# Designing a minibinder for an archaeal PIN-family toxin

The site on this target, a putative PIN-family toxin component from a Thermoplasmatota archaeon, mixes oily phenylalanines and leucines with charged side chains and exposed loop backbone. A binder has to cover the hydrophobic surface without depriving the neighboring polar groups of partners.

Target sequence: MITVFIDTNVIISGMFFSGLEAKILDSRELKLVSTNICREETLEVVERKFEDLSSRSLEKVLDEVEEALMDIEVVEGYREKMGVSKRCVEGENDRKVLAAVLSYEPDYFVTGDGDFHNEEVEERVEIIESRELLEKVK

Starting binder, 78 residues: MEELEEALERLLEFGSEDGRAARLAILLIEDFEEFEEQVEENGGELSEEDRKQLERYARMFEEFAREYDEYMAKEERQ

Predicted starting complex, target first:
Amino acid sequence: MITVFIDTNVIISGMFFSGLEAKILDSRELKLVSTNICREETLEVVERKFEDLSSRSLEKVLDEVEEALMDIEVVEGYREKMGVSKRCVEGENDRKVLAAVLSYEPDYFVTGDGDFHNEEVEERVEIIESRELLEKVK
Amino acid sequence: MEELEEALERLLEFGSEDGRAARLAILLIEDFEEFEEQVEENGGELSEEDRKQLERYARMFEEFAREYDEYMAKEERQ
Repeated sequence: MITVFIDTNVIISGMFFSGLEAKILDSRELKLVSTNICREETLEVVERKFEDLSSRSLEKVLDEVEEALMDIEVVEGYREKMGVSKRCVEGENDRKVLAAVLSYEPDYFVTGDGDFHNEEVEERVEIIESRELLEKVK
Repeated sequence: MEELEEALERLLEFGSEDGRAARLAILLIEDFEEFEEQVEENGGELSEEDRKQLERYARMFEEFAREYDEYMAKEERQ
């Protein structure tokens, strides 16, 4: 089974838009993994984005998000790779996310964050676009 | 009000599809409809607070519609 590490941007895109990332989230051929950092960021972004809804409706939106997140395995180990990740990216959360990617060693990393598209990262993990990933699964 | 009506029409288009994105659009529409029912129950006149809430809906729905259009345009280029 192909293992794919996905970040917050991919998760949100797959939940709110009917496109390639939605197909990634719904694929039965992929093992999806992410960090608790990305999970928490997803919830924070959604709550902020829809904060003006009634409490009842916001709860329903967050329930939909939680259901989608249940199909994504959360990995926690990243401390050993923080030194390497600091050389590759600058943001603290980006460093932790990359460290988790490098610790998990997925087959692919799909990310909507351009900060990960650099030579240092690409030497260490295969970053793939959503369309190309979907072409590999059947 | 024109801005809100346009954003609502966009959300109705999204909500007519299947899937997670459509379900989320429907939840937004339902919240707005509940707000409208409350205004009607109070006589149909918009208070100052009701007008502020309409502005909040407009911003929220317009941003969602704009982000959806940007996403779809980006996807077509891939």

The binder meets the target through its second and third helices. All structures and binding effects here are computed, and none is measured. Each step mutates the working design, the best so far, and is compared with it.

## M60K

Binder Met60, on helix 3, rests against target Phe50 and Leu53. M60K is predicted to hurt binding badly. The lysine forms a salt bridge with target Asp52 and hydrogen bonds to the Arg48 and Lys49 backbone, but leaves both hydrophobic partners. The polar gains probably cannot repay that lost packing, and methionine stays.

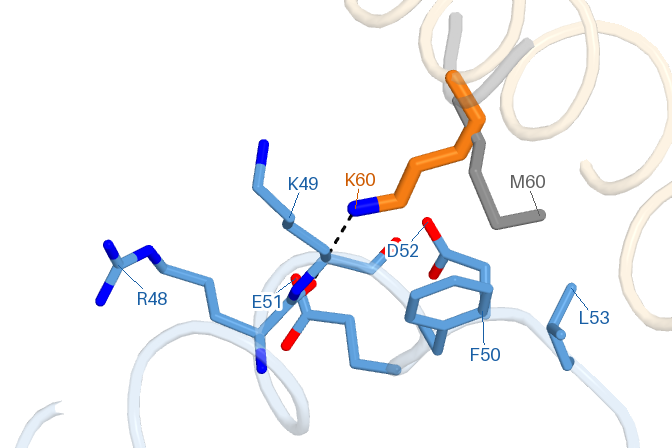
M60K beside target Lys49, Phe50, Asp52 and Leu53, with the old side chain gray, the new one orange and target residues blue. Only one of the repeated predictions is pictured each time, with dashes for its possible hydrogen bonds; the text goes by what most predictions agree on, which may be fewer bonds.

## L28H + E67L

Binder Leu28, on helix 2, also covers target Phe50 and Leu53, while Glu67, on helix 3, pairs with target Lys49. The computed verdict on L28H + E67L is a large loss. The variant has no reliable pose from which to read contacts. A polar ring on an oily patch may be responsible, but the two mutations cannot be separated, and both are dropped.

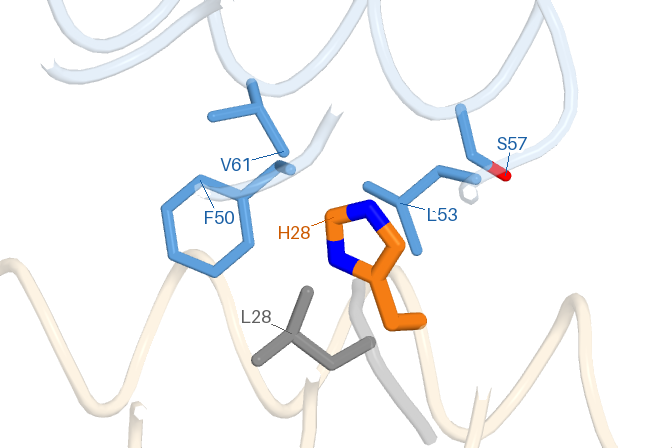
L28H, with the variant laid onto the earlier pose, near target Phe50, Leu53, Ser57 and Val61.

## G15A + Y71H

Binder Gly15, in helix 1, has no persistent target contact. Tyr71, on helix 3, touches target Ser13, Phe17 and Gly19 and hydrogen bonds to Glu21 and the Leu20 backbone. After G15A + Y71H, the binder is expected to bind more tightly.

His71 keeps only Phe17 and Glu21, but binder Tyr68 and Met72 now reach target Ser18. The smaller ring may let the helix settle closer, and Ala15, still off the interface, may steady helix 1. Neither can be credited alone, and both join the working design.

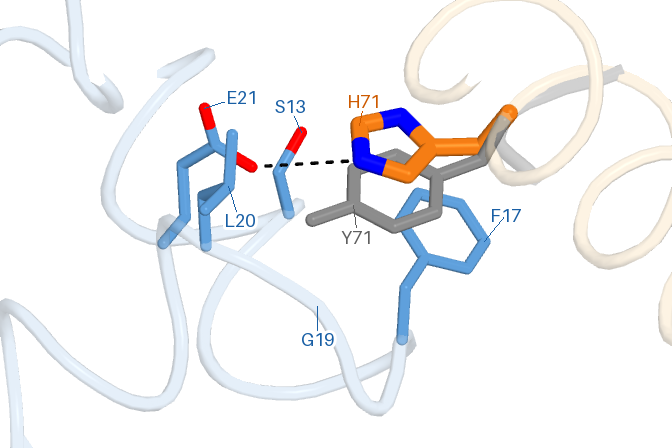
Y71H beside target Ser13, Phe17, Gly19, Leu20 and Glu21.

## Q53Y

Binder Gln53, on helix 3, hydrogen bonds to the backbone of target Asp52. In the model, Q53Y seems very damaging to binding. Tyrosine keeps that bond, but the backbone bond between binder Ala21 and target Met15 disappears. The ring may shift the whole binder, though the local contacts do not explain so large a loss. Glutamine stays.

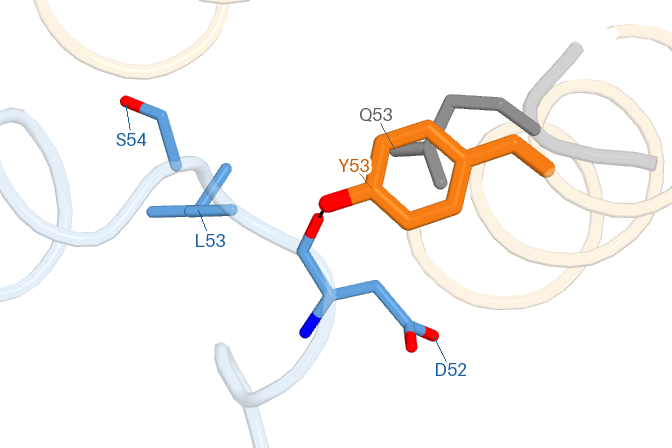
Q53Y near target Asp52, Leu53 and Ser54.

## R56Y

Binder Arg56, on helix 3, lies against target Asp52. The predicted verdict on R56Y is a heavy loss. Tyrosine adds contact with target Leu53 and the Lys49 backbone, while binder Leu28 loses Phe50 and Leu53. The ring appears to gain its contacts at the leucine's expense, so arginine remains.

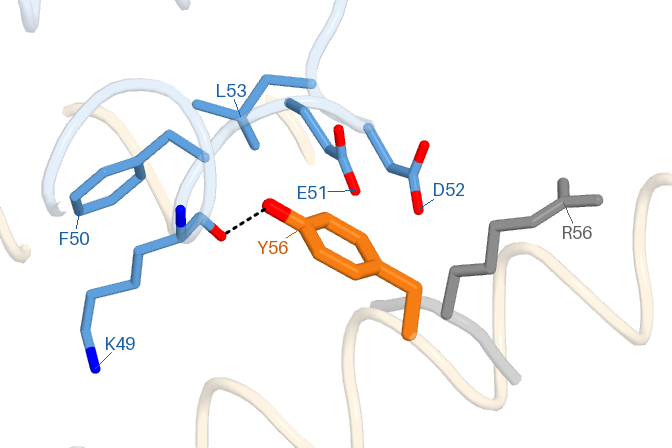
R56Y among target Lys49, Phe50, Asp52 and Leu53.

## F64W

Binder Phe64, on helix 3, packs against target Phe16 and Phe50. After F64W, the modelled binding is tighter. Tryptophan keeps both partners, reaches Phe17 and hydrogen bonds to the Phe16 backbone. The indole probably suits this aromatic cluster because it offers a wider face along with an NH donor. Trp64 enters the working design.

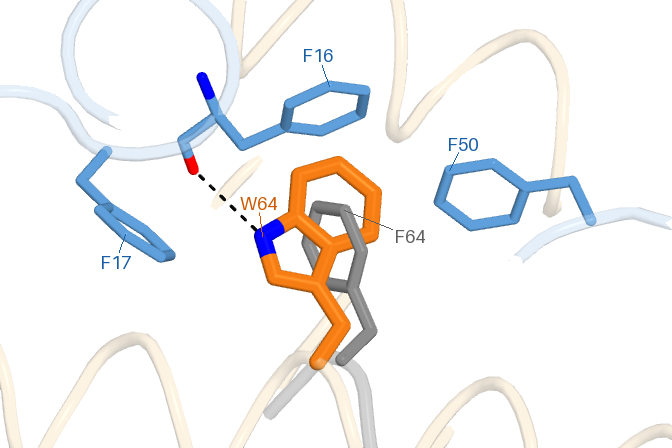
F64W with target Phe16, Phe17 and Phe50.

## Q53Y alongside Trp64

Q53Y again replaces the binder glutamine that bonds to the target Asp52 backbone, now with Trp64 present. It is predicted to hurt binding severely. This time tyrosine only grazes Asp52, and binder Tyr68 loses its bond to the target Ser18 backbone. Both attempts disturb distant contacts, suggesting that the ring fits this edge poorly. Gln53 is kept.

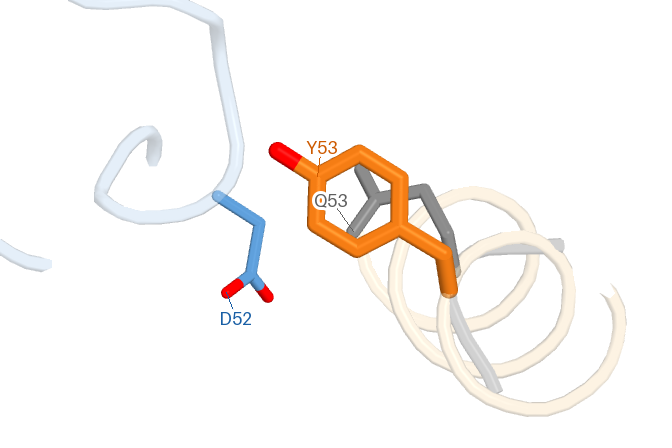
Q53Y next to target Asp52.

## L24M + E67Q

Binder Leu24, on helix 2, sits among target Met15, Phe16, Val61 and Glu64. Binder Glu67 touches target Phe17 and pairs with Lys49. The computed verdict on L24M + E67Q is a loss. Met24 gives up Met15, Gln67 retains only a hydrogen bond to Lys49, and binder Trp64 loses its backbone bond. This step cannot assign the cost to either mutation, and neither is adopted.

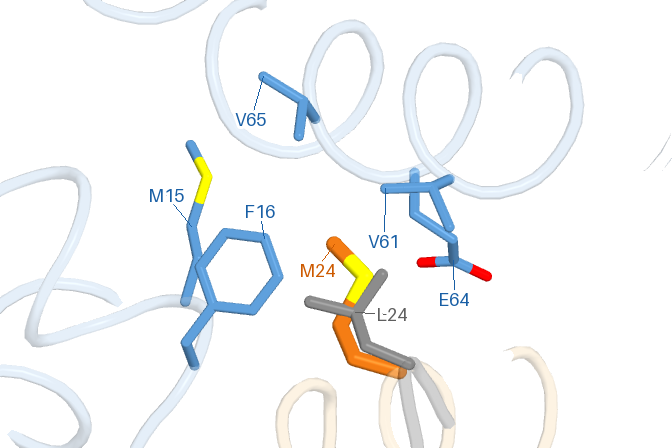
L24M among target Met15, Phe16, Val61, Glu64 and Val65.

## E67Q

Made alone, E67Q removes the charge from the binder residue facing target Phe17 and Lys49. Afterward, the binder is expected to bind about as before. Glutamine still touches Phe17 and hydrogen bonds to Lys49, so a neutral polar partner seems sufficient. This points to L24M as the likelier cost in the previous step, perhaps because branched leucine fills its space better. Glu67 stays.

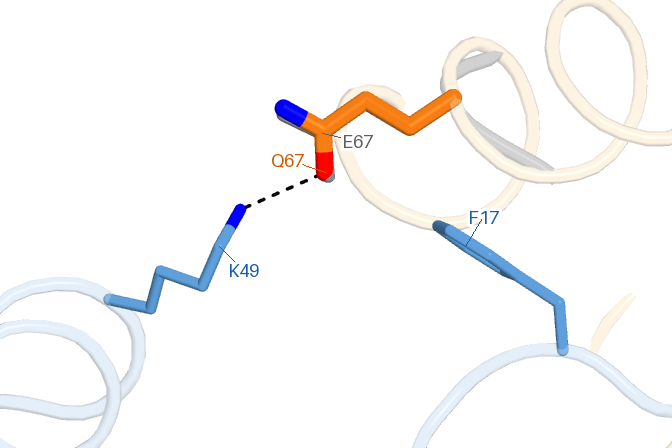
E67Q with target Phe17 and Lys49.

## R56Y alongside Trp64

R56Y again replaces the binder arginine lying against target Asp52. In the model it seems to hurt binding, though less sharply than before. Tyrosine now reaches target Phe50 as well as Leu53, and binder Leu28 once more loses both. The repeat supports the idea that a ring here displaces useful packing. Arg56 stays.

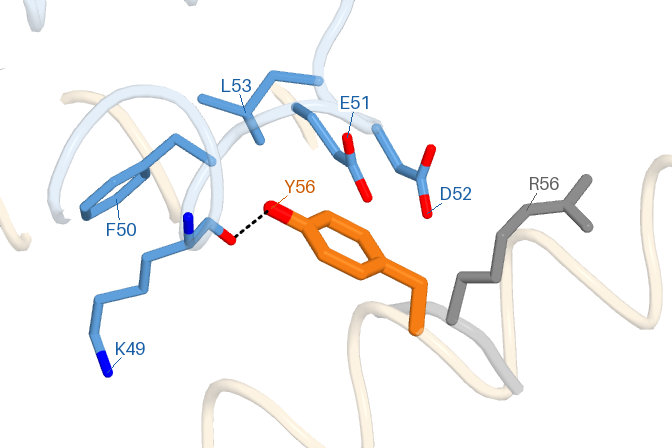
R56Y beside target Lys49, Phe50, Asp52 and Leu53.

## E75Y

Binder Glu75, late in helix 3, touches target Gly19 and Leu20 and hydrogen bonds to the Leu20 backbone. Its own backbone bonds to target Arg131, and its charge lies close to that of Glu21. The predicted verdict on E75Y is a large loss.

Tyrosine replaces the like-charge pairing with a hydrogen bond to Glu21, but forfeits the bonds to Leu20 and Arg131. Those apparently matter more than the repulsion, and glutamate remains.

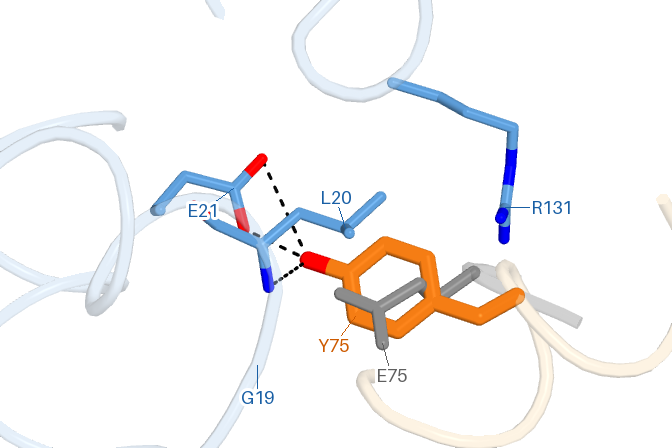
E75Y near target Gly19, Leu20, Glu21 and Arg131.

## E75D

E75D shortens the same binder acid, which bonds to the target Leu20 backbone. After this mutation, computed binding is essentially unchanged. Aspartate lets go of Gly19 but preserves the bonds to Leu20 and Arg131. A carboxylate able to accept the backbone NH seems more important than its length. The working design keeps Glu75.

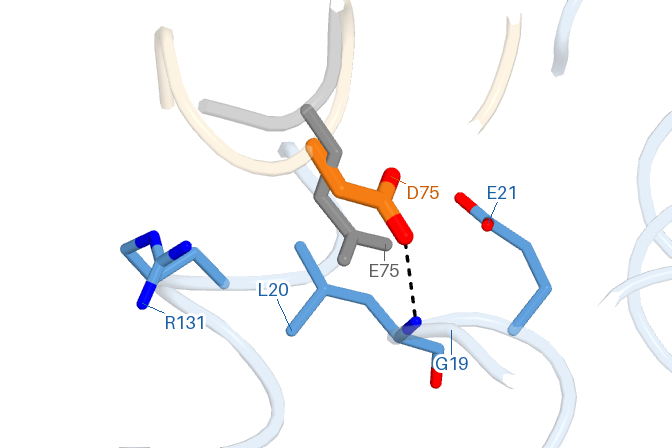
E75D near target Gly19, Leu20, Glu21 and Arg131.

## D31T

Binder Asp31, on helix 2, touches target Leu53 and hydrogen bonds to Ser57 and to both the side chain and backbone of Ser54. D31T is predicted to hurt binding. Threonine holds Leu53 and Ser57 but loses Ser54. A hydroxyl probably cannot span this network as a carboxylate does, so aspartate stays.

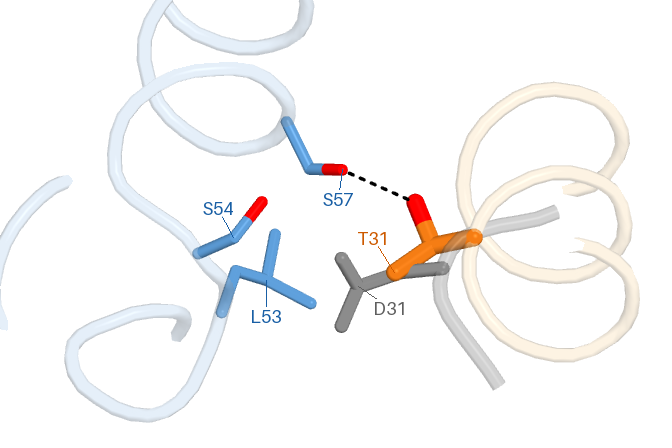
D31T with target Leu53, Ser54 and Ser57.

## L24M + L28F

Binder Leu24 contacts target Met15, Phe16, Val61 and Glu64, and Leu28 covers Phe50 and Leu53. The modelled verdict on L24M + L28F is a loss. Met24 again misses Met15. Phe28 reaches target Phe16, while binder Trp64 comes away from Phe16 and Phe50. Crowding is plausible, but either mutation could contribute, and both are set aside.

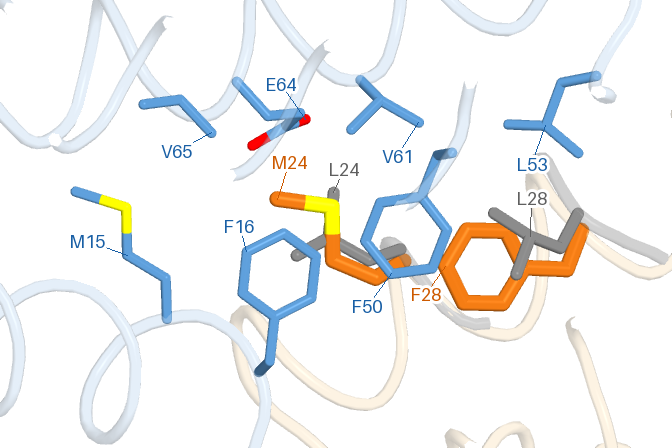
L24M + L28F among target Met15, Phe16, Phe50, Leu53 and Val61.

## L28Y

L28Y replaces the binder leucine that lies on target Phe50 and Leu53. With it, the binder is expected to bind far more loosely. Tyrosine keeps both partners and bonds to the target Lys49 backbone, but binder Met60 loses Phe50, and Trp64 and Tyr68 lose their backbone bonds. The long ring likely pushes helix 3 out of position. Leucine stays.

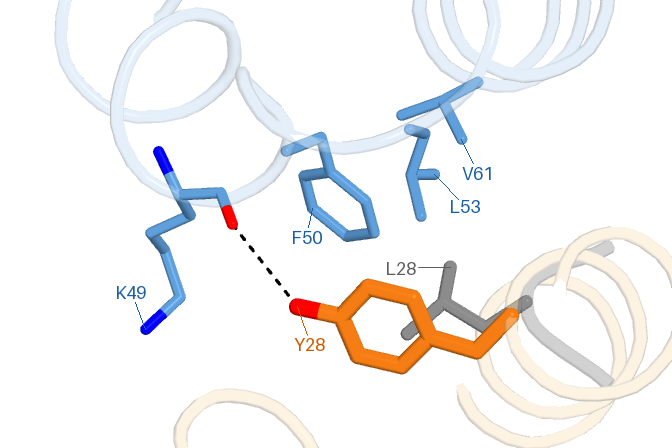
L28Y beside target Lys49, Phe50, Leu53 and Val61.

## D18E

Binder Asp18, in the loop before helix 2, only brushes target Ser18. In the prediction, D18E seems not to matter for binding. Glutamate makes the same marginal contact, as might be expected at the rim of an interface. Asp18 is retained.

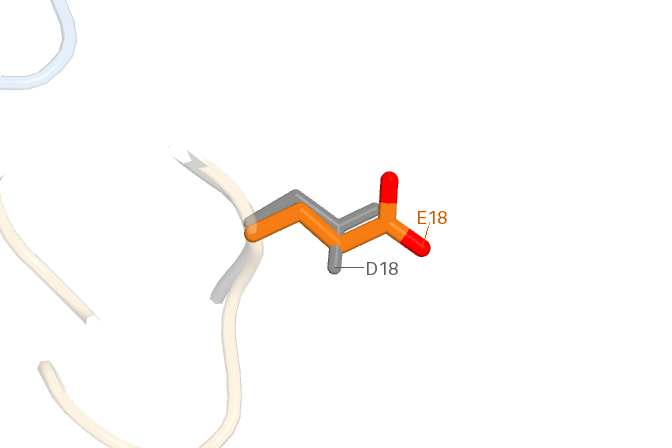
D18E, with no target residue close enough to be drawn.

## L28F

L28F alone puts a ring with no hydroxyl where binder Leu28 meets target Phe50 and Leu53. The computed verdict is a loss, milder than with tyrosine. Phenylalanine adds target Val61, but binder Trp64 loses Phe50. Even a purely hydrophobic ring seems to crowd its neighbors here, and Leu28 remains.

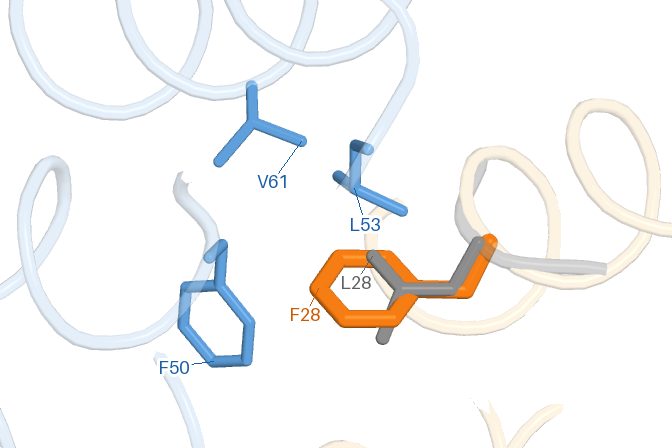
L28F with target Phe50, Leu53 and Val61.

## The resulting design

The best design carries G15A + Y71H + F64W. It is predicted to bind better than the start, with a confidently modelled interface.

Its sequence is: MEELEEALERLLEFASEDGRAARLAILLIEDFEEFEEQVEENGGELSEEDRKQLERYARMFEEWAREYDEHMAKEERQ

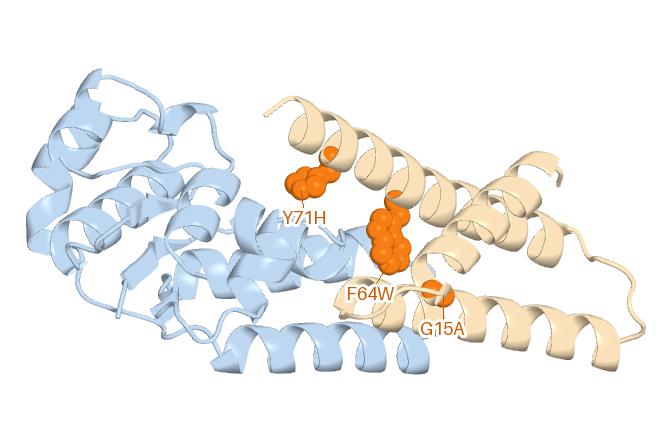
The whole final complex, with the target pale blue, the binder pale orange and side chains that differ from the start as orange spheres.

## What the predictions favor

The hydrophobic center, around target Phe16, Phe17, Phe50 and Leu53, favors tryptophan at binder position 64, methionine over lysine at 60, and leucine at 28 and probably 24. His71 with Ala15 is favored as a pair.

Around that center, the predictions favor binder Asp31 for target Ser54 and Ser57, Gln53 and Arg56 beside target Asp52, and either acid at 75 for the target Leu20 backbone. Binder position 67 accepts glutamate or glutamine opposite target Lys49, and position 18 accepts either acid.

They argue against rings at binder position 28, tyrosine at 53, 56 or 75, and a charge at 60. On this surface, a new contact is seldom predicted to help if it costs the packing or backbone hydrogen bonds already in place.